# Changing a minibinder at its interface with a PepSY domain

The target was a PepSY domain-containing protein from Hyphomicrobiales, possibly a single domain of it: MCSPAGVIAQSPLHTQPNQKEKQKLAEQIAAEGLNCPRVGVVDDAGKDDRGTMIRIHCRSLNGSASWDVRGIAAKGTDGLRFEAW

The starting design was a minibinder of 94 residues: SEEEEAVPVSEEVRQRLIEAVREILRRKARRNPGIDVSEETVREPAARALARYRQYRAARARAQGGAAAQAQESDEDILSKLVILAIIIINALN

The site on the target combined a loop (Gln10 to Asn18), a helix bearing Glu21 and Gln28, strands bearing Val42, Asp44, Thr52 and Ile54, and another loop around Asp78. The binder's third helix lay across the strands and helix, its second approached Leu13 and Glu21 of the target, and its first met the Asp78 loop.

All structures and binding effects here were computed, not measured, and may be mistaken. Each variant was built on and compared with the best design up to that point, called the template.

## I89H

Ile89, in the binder's third helix, only grazed target Glu21. With histidine there, the modelled interaction got stronger, and this variant became the template. His89 made equally little contact, although binder Ile84 now also rested against target Asp44. A polar residue may suit this marginal position, but the contacts offered no clear explanation.

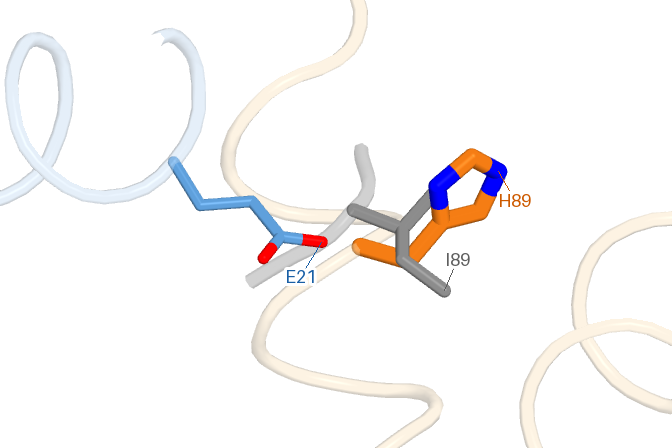
I89H beside target Glu21, with the old side chain in gray, the new one in orange and the target's residues in blue. The close-ups each come from a single predicted structure, whose polar contacts are dashed; a bond that most other predictions lack is treated as absent in the text.

## I84R

Binder Ile84, in the third helix, sat against target Leu13, Asp44, Thr52 and Ile54. The arginine variant was expected to be a far weaker binder, and no reliable placement on the target emerged. Although an aspartate lay nearby, this patch was largely nonpolar and probably could not accommodate a long, charged side chain.

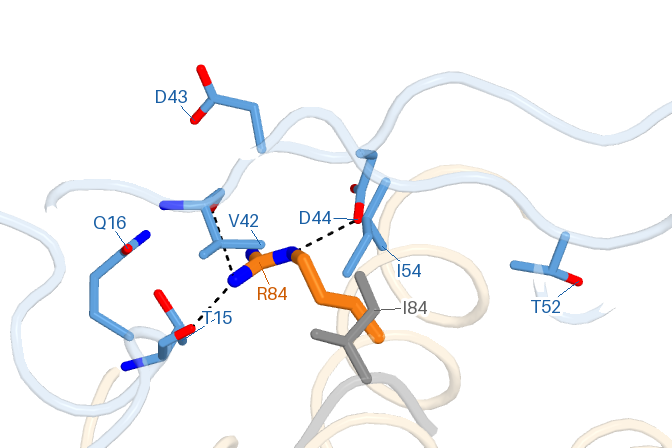
I84R with target residues including Val42, Asp44, Thr52 and Ile54.

## K28H + R31P + L85Q

In the binder's first helix, Lys28 lay against target Asp78 and Arg31 brushed it; in the third, Leu85 covered target Leu13 and Thr15. Changing them together made the modelled interaction much weaker. The binder shifted, His28 and Pro31 kept no lasting contact, and Gln85 only skimmed the leucine's former partners. Proline tends to disrupt helices and glutamine is a poor substitute in nonpolar packing, but the blame could not be divided.

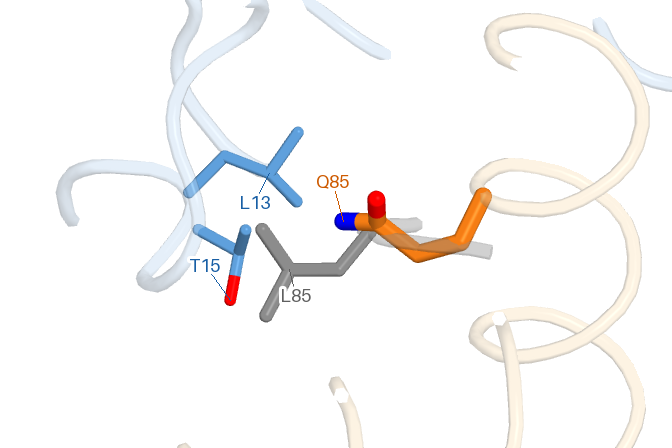
L85Q with target Leu13 and Thr15.

## R27A + R31K + Y56A

Binder Arg27 leaned on target Gly76 and Asp78, with Arg31 just reaching the latter. Tyr56, in the binder's second helix, hydrogen-bonded to the backbone of target Ser11 and lay against Leu13. This variant was expected to be a weaker binder. Lys31 formed a salt bridge with target Asp78, but Ala27 retained only Asp78, and Ala56 scarcely reached Leu13 and His14. The salt bridge from binder Lys81 to target Asp44 also disappeared. Together, these losses probably outweighed the gain.

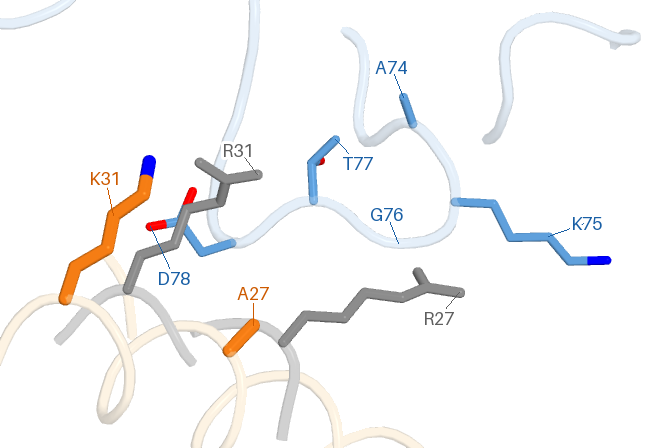
R27A and R31K beside the target loop containing Gly76, Thr77 and Asp78.

## R60K + I84Y + L85I

Arg60, in the binder's second helix, touched target Ser11, while Ile84 and Leu85 covered the surface around target Leu13, Thr15 and Ile54. The modelled interaction became far weaker with these changes. Lys60 lost contact, Ile85 kept only target Thr15, and Tyr84 hydrogen-bonded to the backbone of Thr15 and Val42. The binder moved, and its Arg52 and Tyr56 lost their bonds to target Glu21 and Ser11, respectively. The bulky ring may have forced the move, though it was not tested alone.

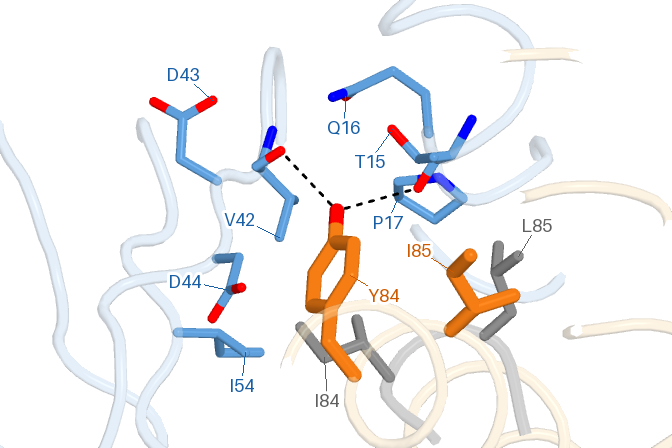
I84Y and L85I with target residues including Thr15, Val42, Asp44 and Ile54.

## I84K

Here lysine replaced binder Ile84, still nestled among target Leu13, Asp44, Thr52 and Ile54. The result was expected to be a much weaker binder, and its position on the target was too uncertain to interpret. Taken with the arginine and tyrosine variants, this suggested a need for a compact, nonpolar side chain.

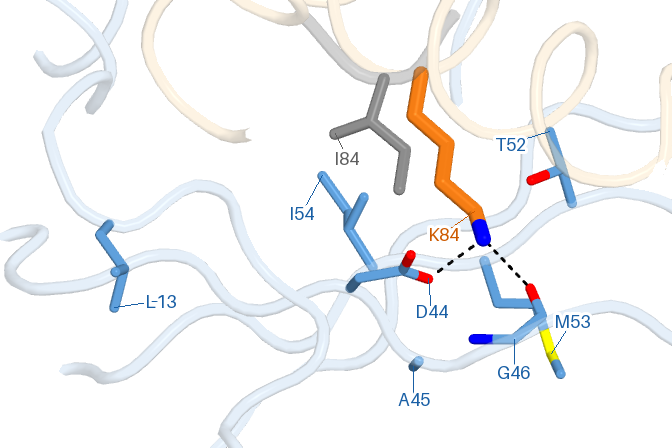
I84K with target residues including Leu13, Asp44, Thr52 and Ile54.

## E2P

Glu2, in the loop at the binder's N-terminus, had no regular contact with the target. Proline left the modelled interaction essentially unchanged, and the template was kept. Pro2 also stayed clear of the target, at a chain end that presumably tolerated its rigidity.

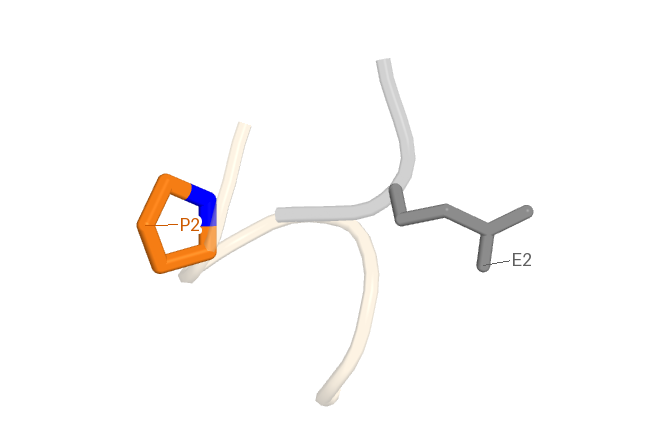
E2P, with the old binder laid onto the new pose and no target residue near enough to draw.

## I24M

Ile24, in the binder's first helix, had touched target Asp78 in the starting design but no longer did so consistently. The methionine variant was expected to be a stronger binder and took over as the template. Met24 had no lasting target contact either, but Arg48 in the binder's second helix gained a salt bridge with target Glu21. Any benefit was probably indirect, perhaps through the packing of the binder's helices.

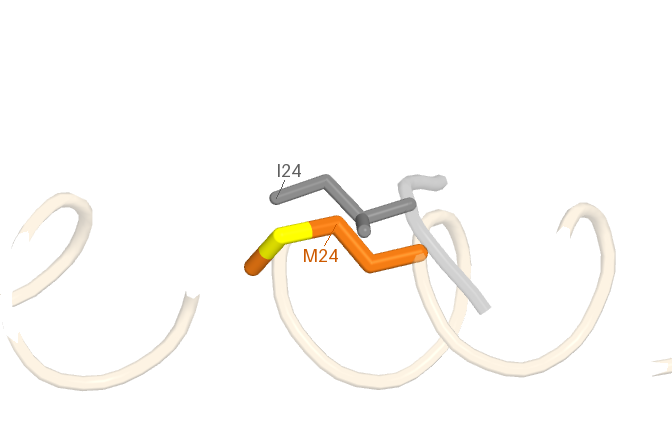
I24M, with no target residue close enough to be drawn.

## R52S

Arg52, in the binder's second helix, formed a salt bridge with target Glu21 and hydrogen bonds to Thr15 and the backbone of Gln16. Serine made the modelled interaction weaker. Ser52 held none of these partners, and binder Lys81 lost its salt bridge with target Asp44. Arginine's reach and positive charge both seemed useful here.

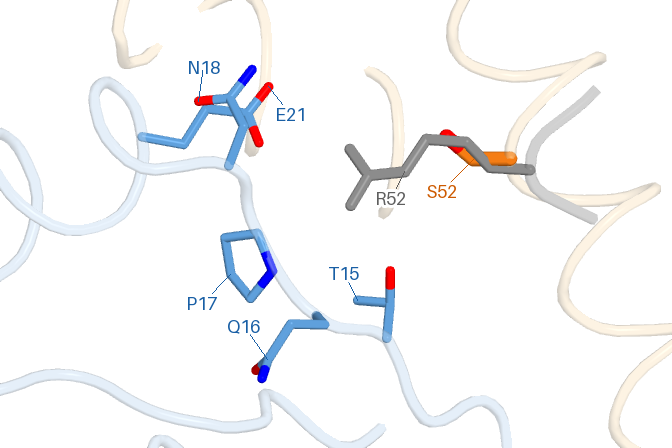
R52S with the target stretch from Thr15 to Asn18 and Glu21.

## K28R

Binder Lys28 was by now only in glancing contact with target Asp78. With arginine in its place, the design was expected to be a weaker binder. Arg28 lay against Asp78 and hydrogen-bonded to its backbone, but binder Arg27 and Arg31 no longer packed there, and Lys81 lost a hydrogen bond to the backbone of target Ser11. The new arginine may have displaced its neighbours, so that a local gain cost more elsewhere.

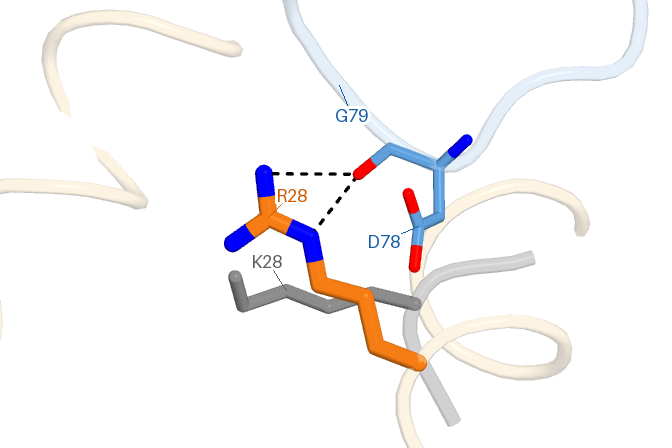
K28R with target Asp78 and Gly79.

## A58R + D77T + S80D

Binder Ala58, in the second helix, and Asp77 and Ser80, in the third, all lacked consistent target contacts. The modelled interaction got stronger, and all three changes passed into the template. Asp80 formed a salt bridge with target Lys47, Thr77 brushed target Gln10, and Arg58 remained out of contact. The new charge pair was the most plausible cause, although no variant isolated it.

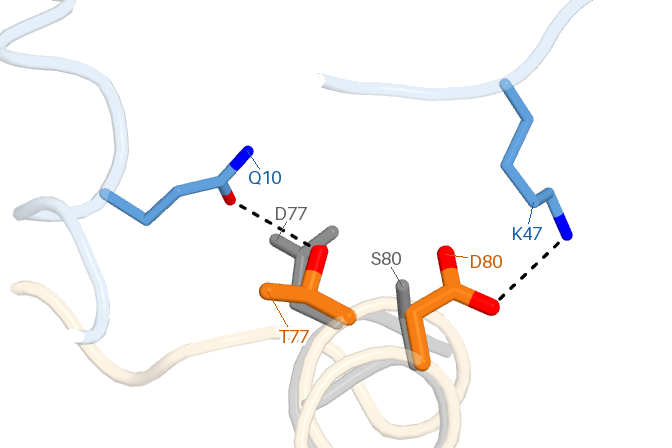
S80D and D77T with target Lys47 and Gln10.

## N91D

Asn91, near the end of the binder's third helix, hydrogen-bonded to target Gln28 and rested on Leu80. Aspartate gave what was expected to be a weaker binder. Asp91 kept the hydrogen bond but left Leu80. Despite some new packing on the target's Asp78 loop, binder Arg48 lost its salt bridge with target Glu21, and Ile84 parted from target Leu13. A charge beside a leucine probably fitted less well than the neutral amide.

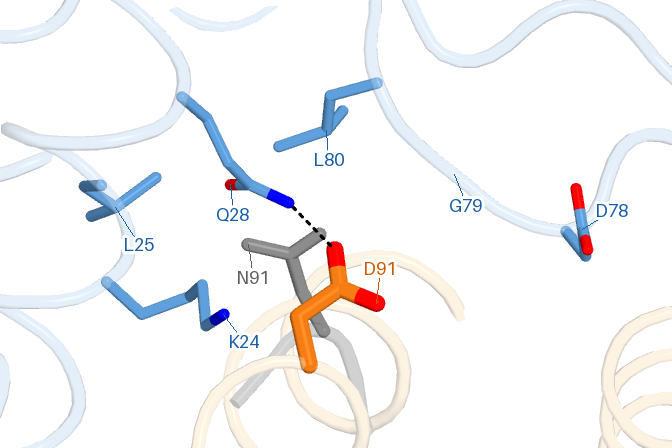
N91D with target residues including Lys24, Gln28 and Leu80.

## A20R + Y56W + N91D

Binder Ala20, in the first helix, had no regular target partner; Tyr56 engaged target Ser11 and Leu13, and Asn91 engaged Gln28 and Leu80. Together the changes weakened the modelled interaction. Arg20 found no partner, and Asp91 held target Gln28 without Leu80. Trp56 kept the backbone hydrogen bond to target Ser11 but lay along Gln10 to Pro12 instead of Leu13, and the binder shifted. Since N91D was unfavorable alone, the tryptophan's own effect remained unclear.

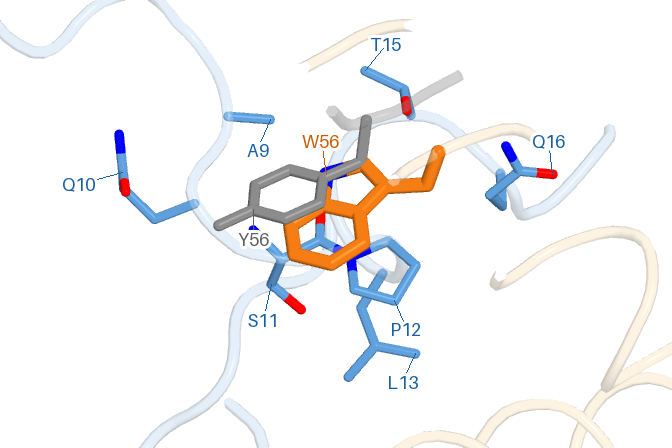
Y56W beside target loop residues including Gln10, Ser11, Pro12 and Leu13.

## P8K

Pro8, in the binder's N-terminal loop, made no persistent contact with the target. The lysine variant was expected to bind about as well as the template and was not adopted. Lys8 likewise found no partner, probably being too far away for its charge to matter.

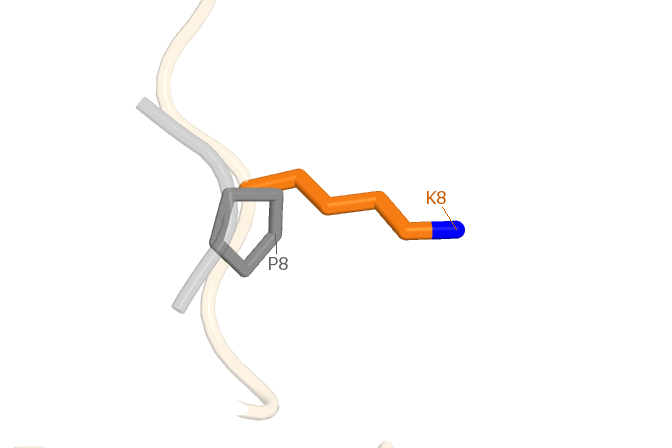
P8K, with no target residue within drawing range.

## R27K + R48K + R52F

Binder Arg27 lay on target Gly76, while Arg48 and Arg52 each formed a salt bridge with target Glu21. The modelled interaction got much weaker in this variant. Lys27 only skimmed the target's Asp78 loop, Lys48 lost contact, and Phe52 settled on target Thr15. Losing the charge pairing with Glu21 was a likely contributor, consistent with R52S; keeping a positive charge at position 48 did not preserve it.

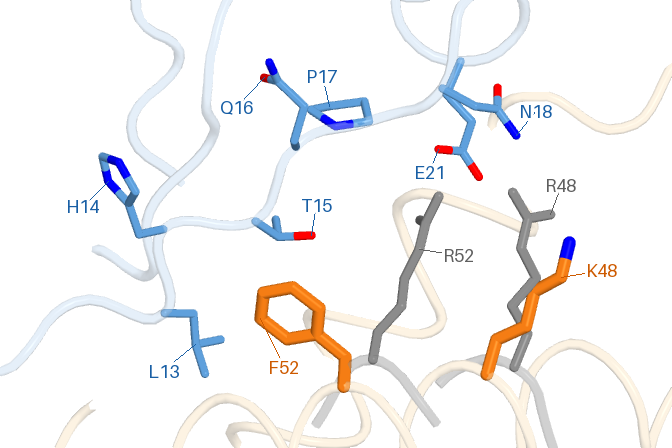
R52F and R48K with target residues including Thr15, Gln16 and Glu21.

## A6L

Ala6, also in the binder's N-terminal loop, had no stable partner on the target. With leucine, the modelled interaction stayed about the same, so the template stood. Leu6 made no lasting contact, and its extra nonpolar surface apparently had nothing on the target to cover.

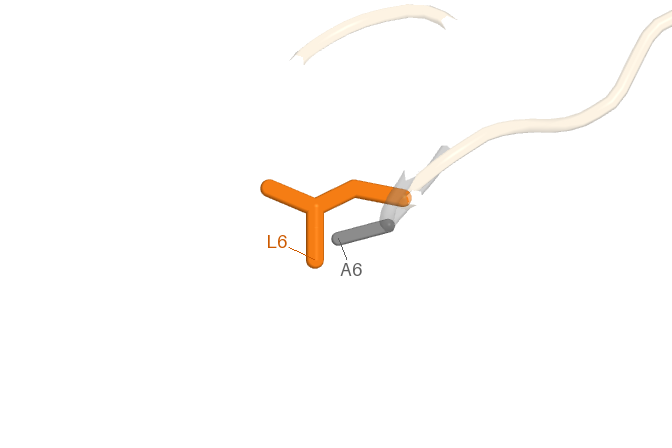
A6L, with no target residue near enough to appear.

## R27A + R31K + A92M

Binder Arg27 touched target Gly76, Arg31 formed a salt bridge with Asp78, and Ala92, late in the third helix, sat against Glu21. This combination was expected to be a far weaker binder. Ala27 still touched Gly76, and Met92 spread over target Lys20, Glu21 and Lys24. However, Lys31 met Asp78 without a salt bridge, and binder Arg48 lost its bridge to Glu21. Methionine may have crowded that charged surface, but R27A and R31K had also appeared in an earlier unfavorable variant.

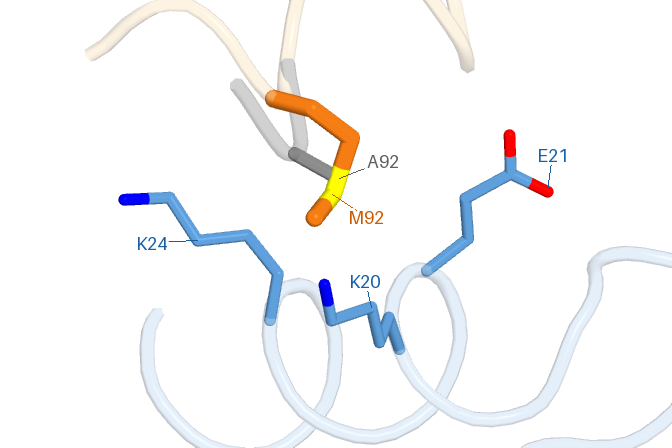
A92M with target Lys20, Glu21 and Lys24.

## Y56L

Binder Tyr56 hydrogen-bonded to the backbone of target Ser11 and packed against Ser11 and Leu13. Leucine made little difference to the modelled interaction, and the template was retained. Leu56 rested on target Thr15 instead. Binder Arg60 gained a hydrogen bond to the backbone of target Pro12, while Lys81 lost its salt bridge with target Asp44. Gains and losses seemed to balance, suggesting that the tyrosine's hydrogen bond was dispensable.

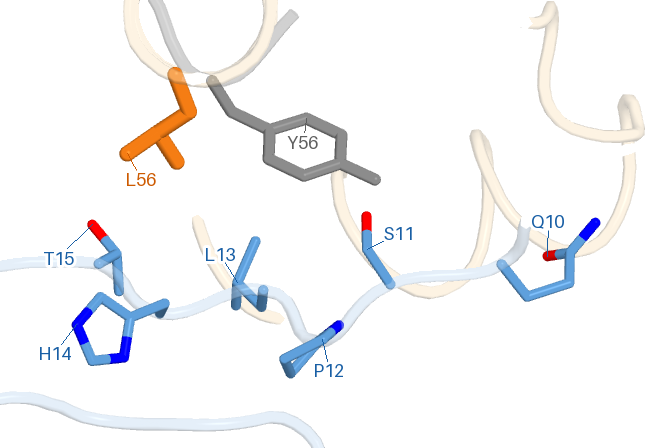
Y56L beside the target loop from Gln10 to Thr15.

## I88Y

Ile88, in the binder's third helix, fitted against target Glu21 and Val42. Tyrosine made the modelled interaction far weaker. Tyr88 left Val42 and lay against target Gln16, Pro17 and Glu21. The binder shifted, breaking the salt bridge from its Arg48 to target Glu21 and the hydrogen bond from its Tyr56 to target Ser11. The ring was probably too large for the space isoleucine had filled.

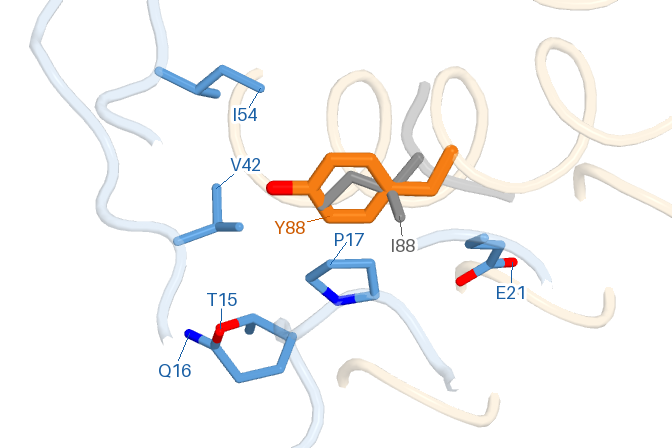
I88Y with target residues including Gln16, Pro17, Glu21 and Val42.

## The final design

The best design carried I24M + A58R + D77T + S80D + I89H: SEEEEAVPVSEEVRQRLIEAVREMLRRKARRNPGIDVSEETVREPAARALARYRQYRRARARAQGGAAAQAQESDETILDKLVILAIIHINALN

It was expected to be a far stronger binder than the starting design, and its interface was modelled with confidence. All the retained changes lay at positions with little or no target contact when they were made.

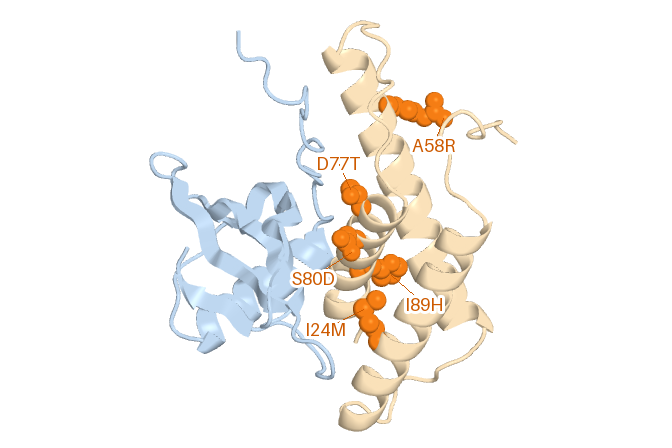
The whole final complex, with the target in pale blue, the binder in pale orange and the side chains that differ from the start as orange spheres.

## What the target wanted from a binder

The predictions favored a compact, nonpolar core on the binder's third helix: Ile84 against target Leu13, Thr52 and Ile54, and Ile88 against Val42. Binder Leu85 and Ile87 extended this surface onto target Thr15 and Leu80, though neither was tested alone. Neutral Asn91 suited target Gln28 and Leu80, and a small residue at binder position 92 appeared the safer choice.

Around this core, they favored complementary charges: binder Arg52 and probably Arg48 toward target Glu21, with less direct support for Arg31 toward Asp78, Lys81 toward Asp44 and Asp80 toward Lys47. Binder position 56 accepted tyrosine or leucine against the target's Ser11 to Thr15 loop, and changes in the binder's N-terminal loop mattered little.

The predictions argued against long, positively charged residues at binder position 84, a bulky ring at 88 and possibly 84, aspartate at 91, arginine at 28, and loss of the arginine at 52. A new contact was generally unrewarding when it came at the expense of established packing and salt bridges.